# Substitutions in a minibinder against a FliG domain protein

How does a small protein grip a surface that mixes oily side chains with charged and polar ones? It has to cover the first kind while making up for any water it strips from the second. That is the problem posed by this largely helical site on a flagellar motor switch protein FliG C-terminal domain-containing protein from Chloroflexota.

Target sequence: MIASFPARSMNSVNTAAPVQPAISDGLSRVFAAAVVSRQFRDMLLKDPREALQKGYLGETFLLTPEEKLLIASIHADSLSELAKQVYGLLSHAD

Starting 85-residue minibinder: DKLLELIEILDEEIGFISPEPPDEAEREANRLFEGSHTLRAFYARLYVILSALYRYFKRQGDNRRLVRRLRRMARLARELYREAA

Predicted starting complex, target first:
Amino acid sequence: MIASFPARSMNSVNTAAPVQPAISDGLSRVFAAAVVSRQFRDMLLKDPREALQKGYLGETFLLTPEEKLLIASIHADSLSELAKQVYGLLSHAD
Amino acid sequence: DKLLELIEILDEEIGFISPEPPDEAEREANRLFEGSHTLRAFYARLYVILSALYRYFKRQGDNRRLVRRLRRMARLARELYREAA
Repeated sequence: MIASFPARSMNSVNTAAPVQPAISDGLSRVFAAAVVSRQFRDMLLKDPREALQKGYLGETFLLTPEEKLLIASIHADSLSELAKQVYGLLSHAD
Repeated sequence: DKLLELIEILDEEIGFISPEPPDEAEREANRLFEGSHTLRAFYARLYVILSALYRYFKRQGDNRRLVRRLRRMARLARELYREAA
């Protein structure tokens, strides 16, 4: 990034930029897979531990142990609900 | 966040992804990013697949709401791909 990013923003170059993603790359991969794959999405909602173990198209997500536990502990009825809980917990807890 | 918005759109239209995505687009996306587990590669796959679904349902012509929502999802995926760089 070039250092001169001046008054493009009335709100604030001078404050530290907020963390770009609310969630890690690993969690983003989980949700991206769940968007494109109904099979993976249904498994993630029904049995998140199994879904994370099997992965998407044989690929895994490189989640931390804490992230795996977070996903496995949430019981959501929809992908939107699961995602909101994950985003909420991570933006709150940091 | 764009990924959360994309997920919310999916949830509202949860029944619209019933046919298999076009196999050729998925195979091509996976071949181009074979062995890559970067976030950028996942978003590229997402974009290719959503674009193929958009074209498939647009060609069918019987669900304009779904076509509109798939186009928006594909745009969000493209933006996520660009940001992941």

All structures and outcomes here are computed rather than measured, with changes in binding reflecting how a structure prediction model rates each interface. Every candidate makes substitutions in the parent, the best binder so far, and only an improvement is carried forward.

## L3→S

Problem: L3, in the binder's first helix, rests against target S28 and F31. What happens with serine?

Solution: The model finds binding less likely and cannot place the binder confidently. Serine is probably too small and polar to cover the phenylalanine ring.

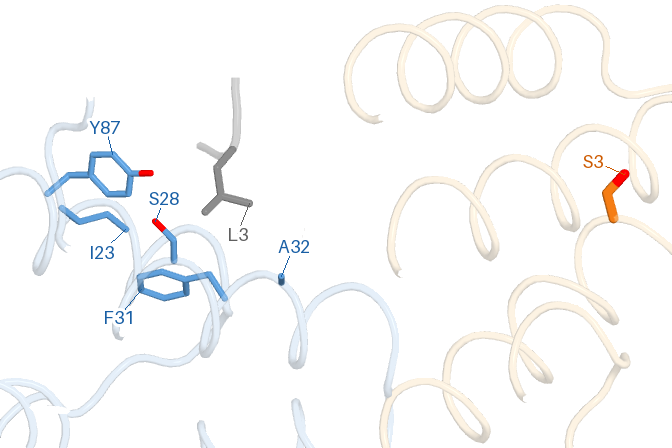
L3→S overlaid on the parent's pose near target S28 and F31, with the old side chain gray, the new one orange and target residues blue. Throughout, dashed lines are the polar contacts of just the one model drawn; the text counts only contacts that most of the models share.

## L39→E and I49→V

Problem: In the third helix, L39 touches target D25, S28 and R29, while I49 meets target V36. How do glutamate and valine fare?

Solution: Predicted binding becomes less likely, with no reliable pose. Glutamate might be repelled by target D25, though this candidate cannot separate the substitutions.

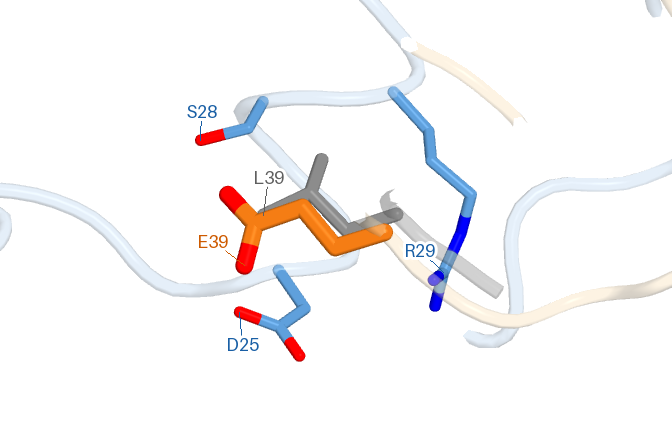
L39→E on the parent's pose, beside target D25, S28 and R29.

## L6→Q

Problem: L6, in the first helix, lies against target V35. What does glutamine do there?

Solution: This candidate is less likely to bind, by the model, and its placement is uncertain. A polar amide is presumably a poor partner for valine's methyl groups.

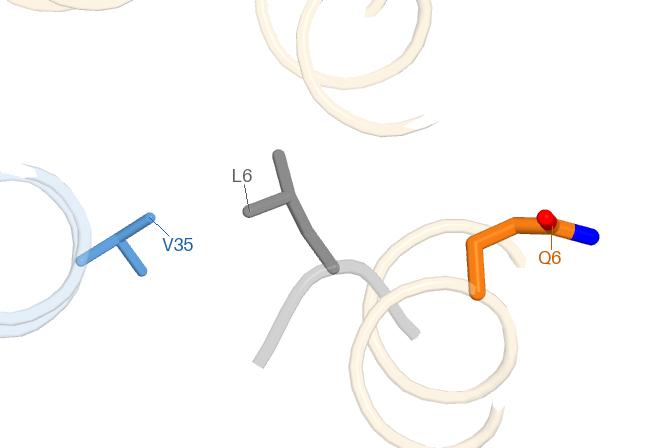
L6→Q on the parent's pose, beside target V35.

## H37→Q

Problem: H37 sits in a binder loop against target E59. Does switching to glutamine matter?

Solution: The modelled chance of binding is about the same, so histidine stays. Glutamine also touches E59, suggesting either polar side chain serves. Binder D11 adds a hydrogen bond to the backbone of target L79, without evident benefit.

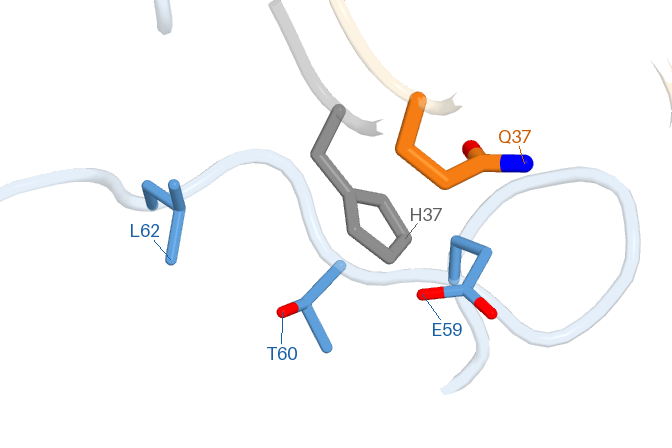
H37→Q with target E59, T60 and L62.

## L10→P and I49→T

Problem: Binder L10 contacts target V35 and R41 from the first helix, and I49 contacts target V36. What follows from proline and threonine?

Solution: The model rates binding less likely and offers no dependable pose. Proline could disrupt the helix's backbone hydrogen bonds, while threonine brings a hydroxyl to an oily contact. Either could be responsible.

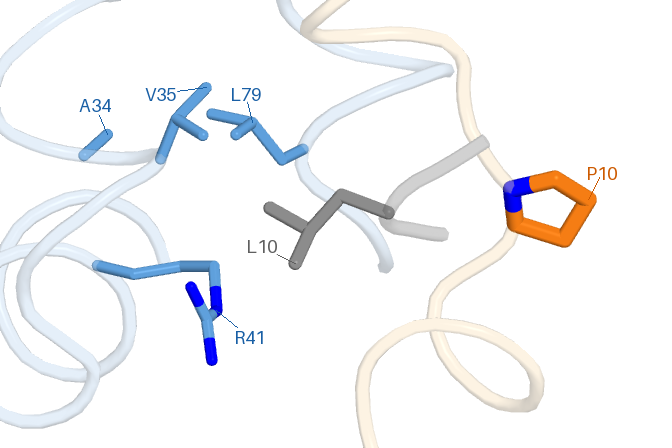
L10→P on the parent's pose, near target V35, R41 and L79.

## F42→S

Problem: F42, in the third helix, leans on target R29 and F61. What happens when serine replaces it?

Solution: The candidate is more likely to bind, by the model, and becomes the parent. S42 only grazes target R29, A32 and E59, so new contacts hardly explain the gain. Perhaps the rigid ring fits awkwardly here.

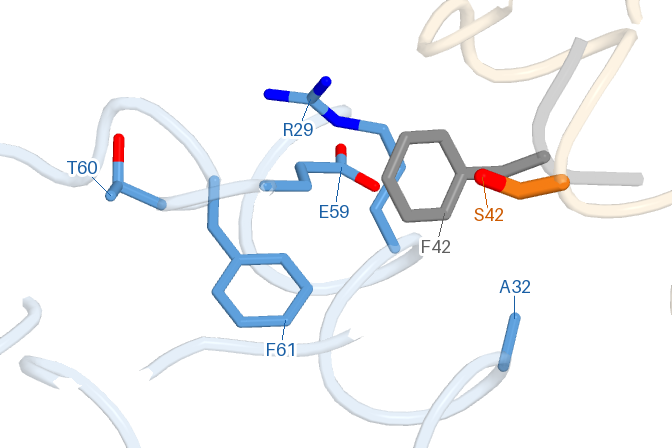
F42→S among target R29, A32, E59 and F61.

## N30→W and L39→W

Problem: N30, in the second helix, touches target L57, and binder L39 lies across target D25, S28 and R29. How does tryptophan do at both?

Solution: Binding is far less likely in the prediction, which yields no trustworthy pose. One or both of the bulky rings may crowd the interface.

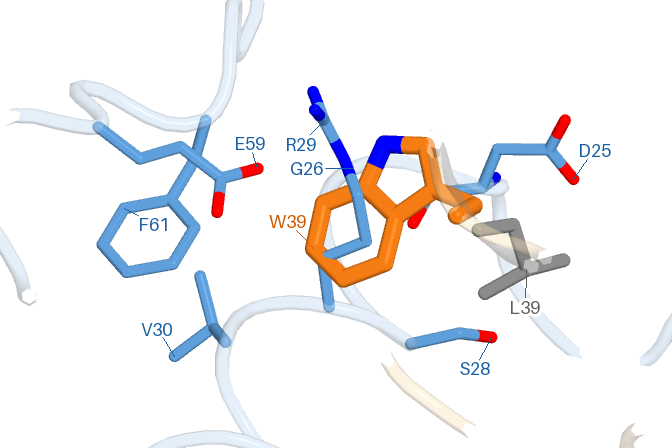
L39→W on the parent's pose, near target D25, S28 and R29.

## L6→P and I49→E

Problem: Binder L6 and I49 cover target V35 and V36, respectively. What is the effect of proline and glutamate?

Solution: The model makes this candidate much less likely to bind and leaves its position unresolved. Proline may distort the first helix, and glutamate would be costly to bury against valine.

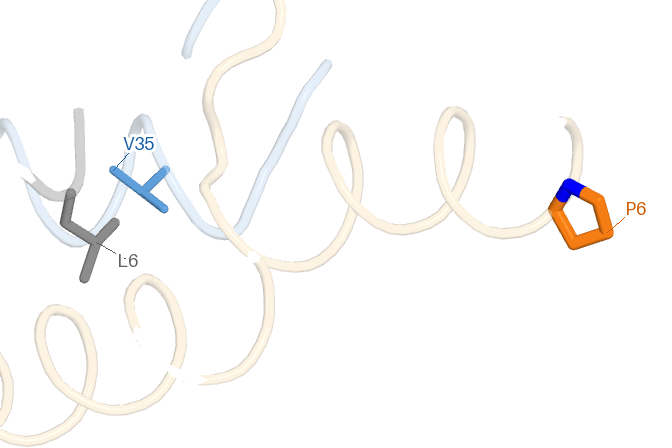
L6→P on the parent's pose, beside target V35.

## P22→Y

Problem: P22, early in the second helix, has no lasting contact with the target. Does tyrosine change anything?

Solution: By the model, binding is far more likely, making this the new parent. Y22 lies against target R38 and hydrogen-bonds to target R41 and the V35 backbone. Nearby, binder D23 gains a salt bridge to target R38, while binder E26 touches target V36 and hydrogen-bonds to S37. Binder L10 loses contact with target R41.

Tyrosine offers both a ring for packing and a hydroxyl for hydrogen bonding. Together with the removal of proline, that seems to engage this whole stretch of helix.

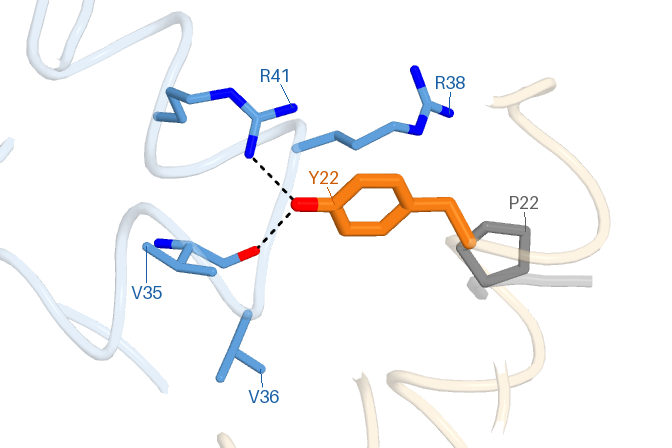
P22→Y with target V35, V36, R38 and R41.

## A44→G

Problem: A44, in the third helix, makes no consistent target contact. What does removing its methyl group do?

Solution: The predicted likelihood of binding barely moves, and the parent stays. G44 also stays clear of the target. Binder H37 loses a hydrogen bond to the backbone of target L57, apparently at little cost.

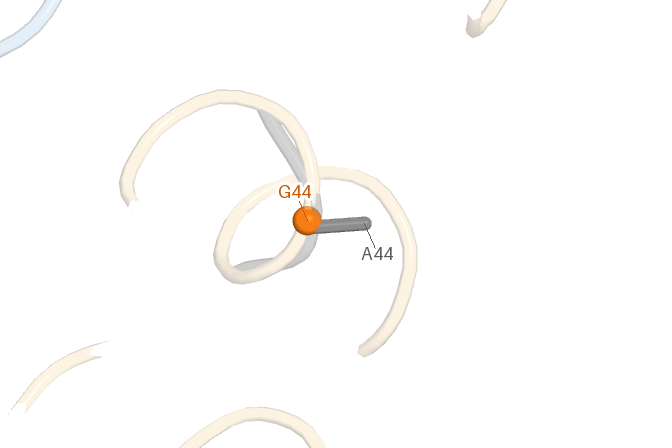
A44→G, with no target residue close enough to draw.

## E26→Y and R45→W

Problem: Binder E26 touches target V36 and hydrogen-bonds to S37 and Y56. R45, in the third helix, brushes target V36 and L57. How do two aromatic replacements fare?

Solution: They leave the binder far less likely to bind, by the model, with no clear pose. Lost hydrogen bonds or crowding by either ring could explain it.

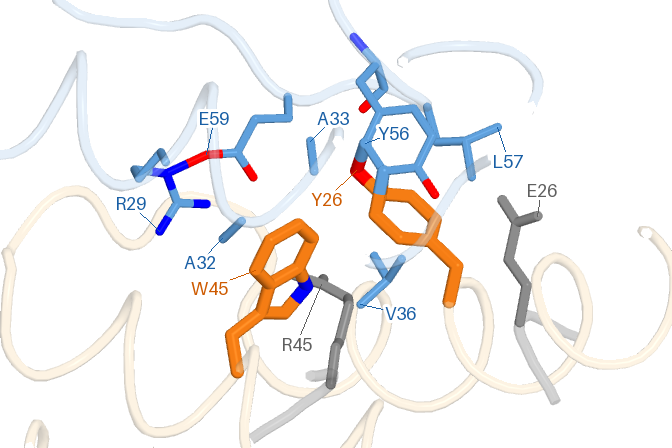
E26→Y and R45→W near target V36, Y56 and L57.

## E26→Q

Problem: Binder E26 accepts hydrogen bonds from target S37 and Y56. What about glutamine, similar in shape but neutral?

Solution: The model judges binding much less likely. Q26 keeps the bond to target Y56 but bonds to the V36 backbone instead of S37, and binder H37 loses touch with target L57. A carboxylate, with two accepting oxygens, probably suits the pair of hydroxyls better than an amide does.

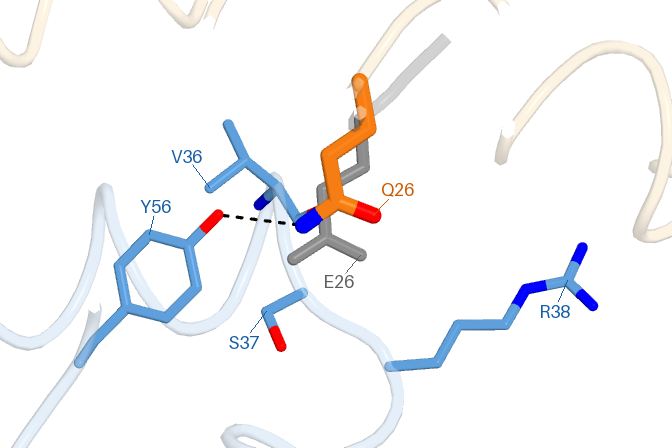
E26→Q with target V36, S37, R38 and Y56.

## S42→M

Problem: Binder S42 only skims target R29 and A32. What does the longer methionine bring?

Solution: Binding is about as likely as before in the model, so serine remains. M42 reaches target A32, A33 and Y56, but binder L3 loses target F31, among other shifts. Since a long, flexible chain is tolerated, phenylalanine's drawback may be its shape more than its size.

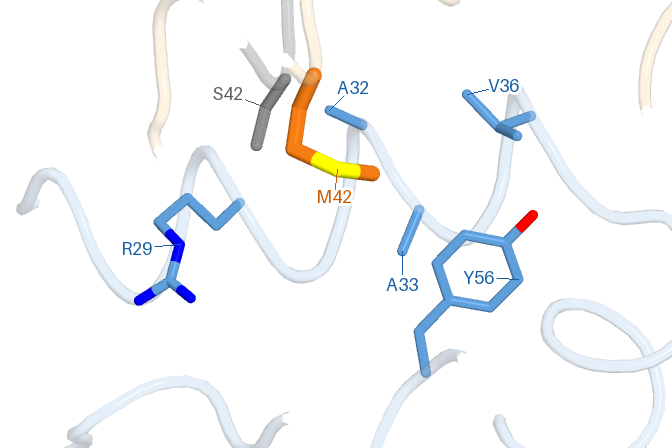
S42→M near target A32, A33 and Y56.

## E8→L and L10→Q

Problem: In the first helix, E8 forms a salt bridge with target K84, and L10 touches target V35. What if the first turns oily and the second polar?

Solution: The computed chance of binding falls sharply. L8 touches target S80 and K84 but cannot pair with the charge, while Q10 barely reaches target V35, R41 and L79. Both the lost salt bridge and the looser packing may contribute.

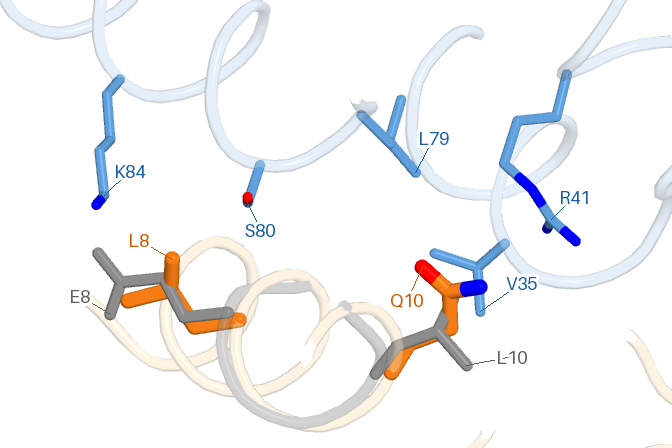
E8→L and L10→Q with target V35, R41, S80 and K84.

## D11→W and L46→F

Problem: D11, in the first helix, hydrogen-bonds to target S78 and S80. L46, in the third, covers target V35 and V36. What do tryptophan and phenylalanine do?

Solution: The pair is far less likely to bind, by the model. W11 spreads over target R41, S78, L79 and S80 without those hydrogen bonds, and F46 still covers both valines. Losing the serine bonds is a plausible cause, though F46 could share the blame.

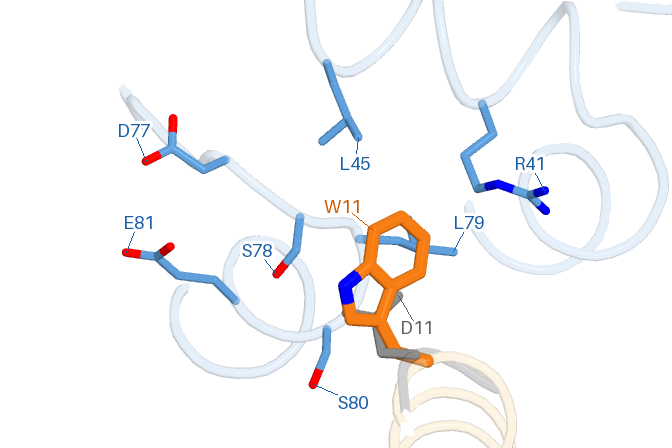
D11→W with target R41, S78, L79 and S80.

## L6→I and S42→A

Problem: Binder L6 meets target V35, and S42 lightly touches target R29 and A32. How do isoleucine and alanine compare?

Solution: The model sees essentially the same chance of binding, and neither is kept. I6 has no steady target contact, while A42 rests on target R29. Unless the effects cancel, an oily, helix-compatible residue at position 6 may matter more than the V35 contact itself.

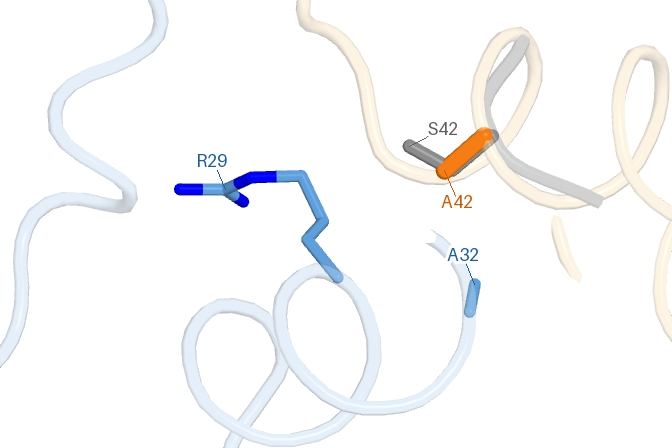
S42→A beside target R29 and A32.

## L4→W

Problem: L4, in the first helix, sits against target A83, K84 and Y87. How does tryptophan fare?

Solution: It makes binding less likely, according to the model. W4 keeps target A83 and K84 but misses Y87, which binder D1 also stops touching. The large ring may shift this end of the helix.

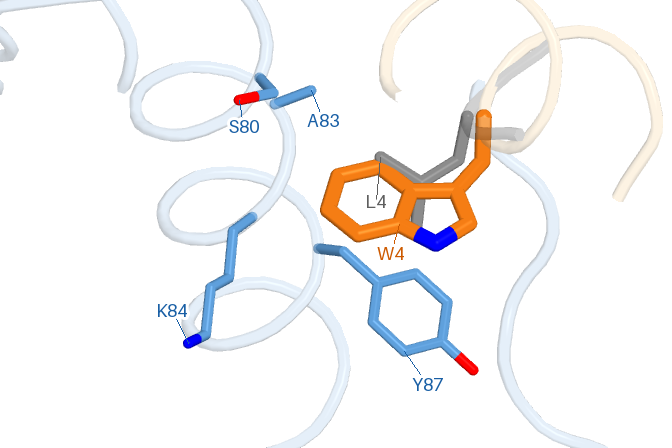
L4→W with target A83, K84 and Y87.

## L3→S and E26→Y

Problem: Binder L3 contacts target S28 and F31, while E26 bonds to target S37 and Y56. What do serine and tyrosine do together?

Solution: Predicted binding is much less likely, and no convincing pose emerges. L3→S is unfavorable alone in an earlier parent, and losing the E26 carboxylate probably adds to the cost.

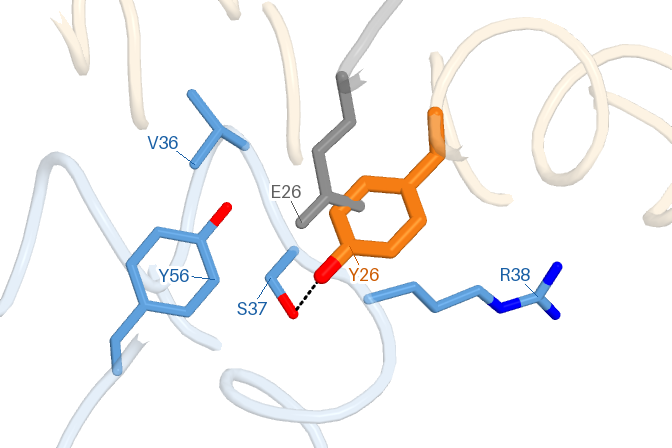
E26→Y on the parent's pose, near target V36, S37 and Y56.

## A44→G and I49→V

Problem: Binder A44 has no regular target partner, and I49 touches target V36. What happens when each loses a carbon?

Solution: This candidate is more likely to bind, by the model, and both substitutions are kept. G44 remains away from the target and V49 still meets V36. Binder Y22 now also packs against target V35, and binder Y43 hydrogen-bonds to target S28.

A44→G alone changes little in the same parent, which points to valine, by itself or together with glycine. It may let the third helix settle more snugly. That also makes L39→E the likelier culprit in its earlier pairing with I49→V.

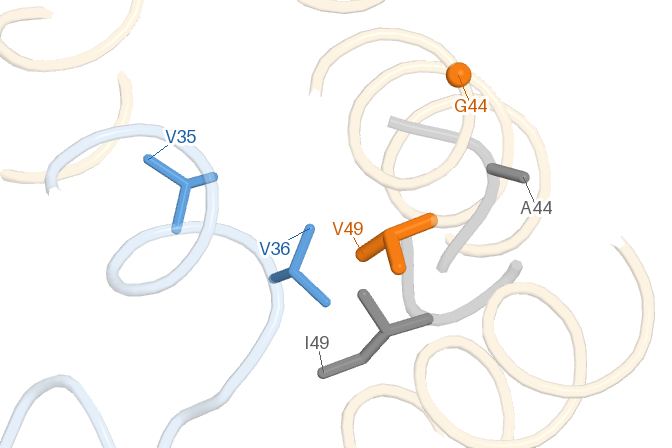
I49→V and A44→G with target V35 and V36.

## The resulting design

The best design carries F42→S, P22→Y, A44→G and I49→V, and the model rates it far more likely to bind than the start.

Final sequence: DKLLELIEILDEEIGFISPEPYDEAEREANRLFEGSHTLRASYGRLYVVLSALYRYFKRQGDNRRLVRRLRRMARLARELYREAA

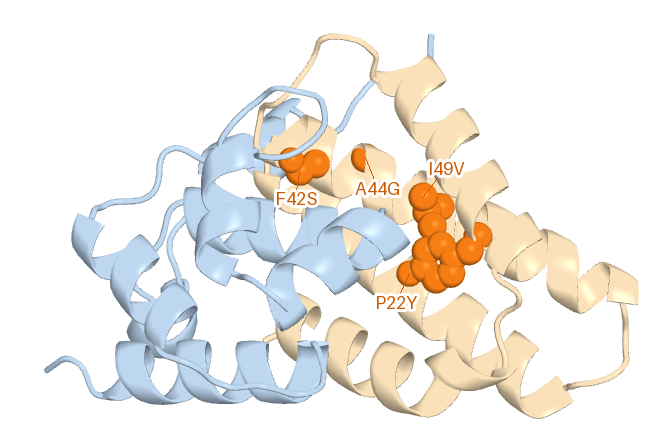
The final complex, with the target pale blue, the binder pale orange and side chains that differ from the start as orange spheres.

## What this target wants

The predictions favor medium-sized oily side chains at the center of the interface. Binder L3, L4 and I7 cover the patch around target F31, A83 and Y87, while binder L6, L10, L46 and V49 surround target V35 and V36. Binder L39 lies beside target D25, S28 and R29.

Around that center, they favor matched polar groups. The clearest cases are tyrosine at binder position 22, reaching target V35, R38 and R41, and glutamate at 26, facing target S37 and Y56. Binder E8 pairs with target K84, and binder D11 with target S78 and S80, although their importance is inferred only from double substitutions.

The model disfavors serine at binder position 3, glutamine at 6 or 26, tryptophan at 4 and phenylalanine at 42, where small or flexible residues do better. Paired substitutions also caution against proline in the first helix, polar residues at 49 and glutamate or tryptophan at 39.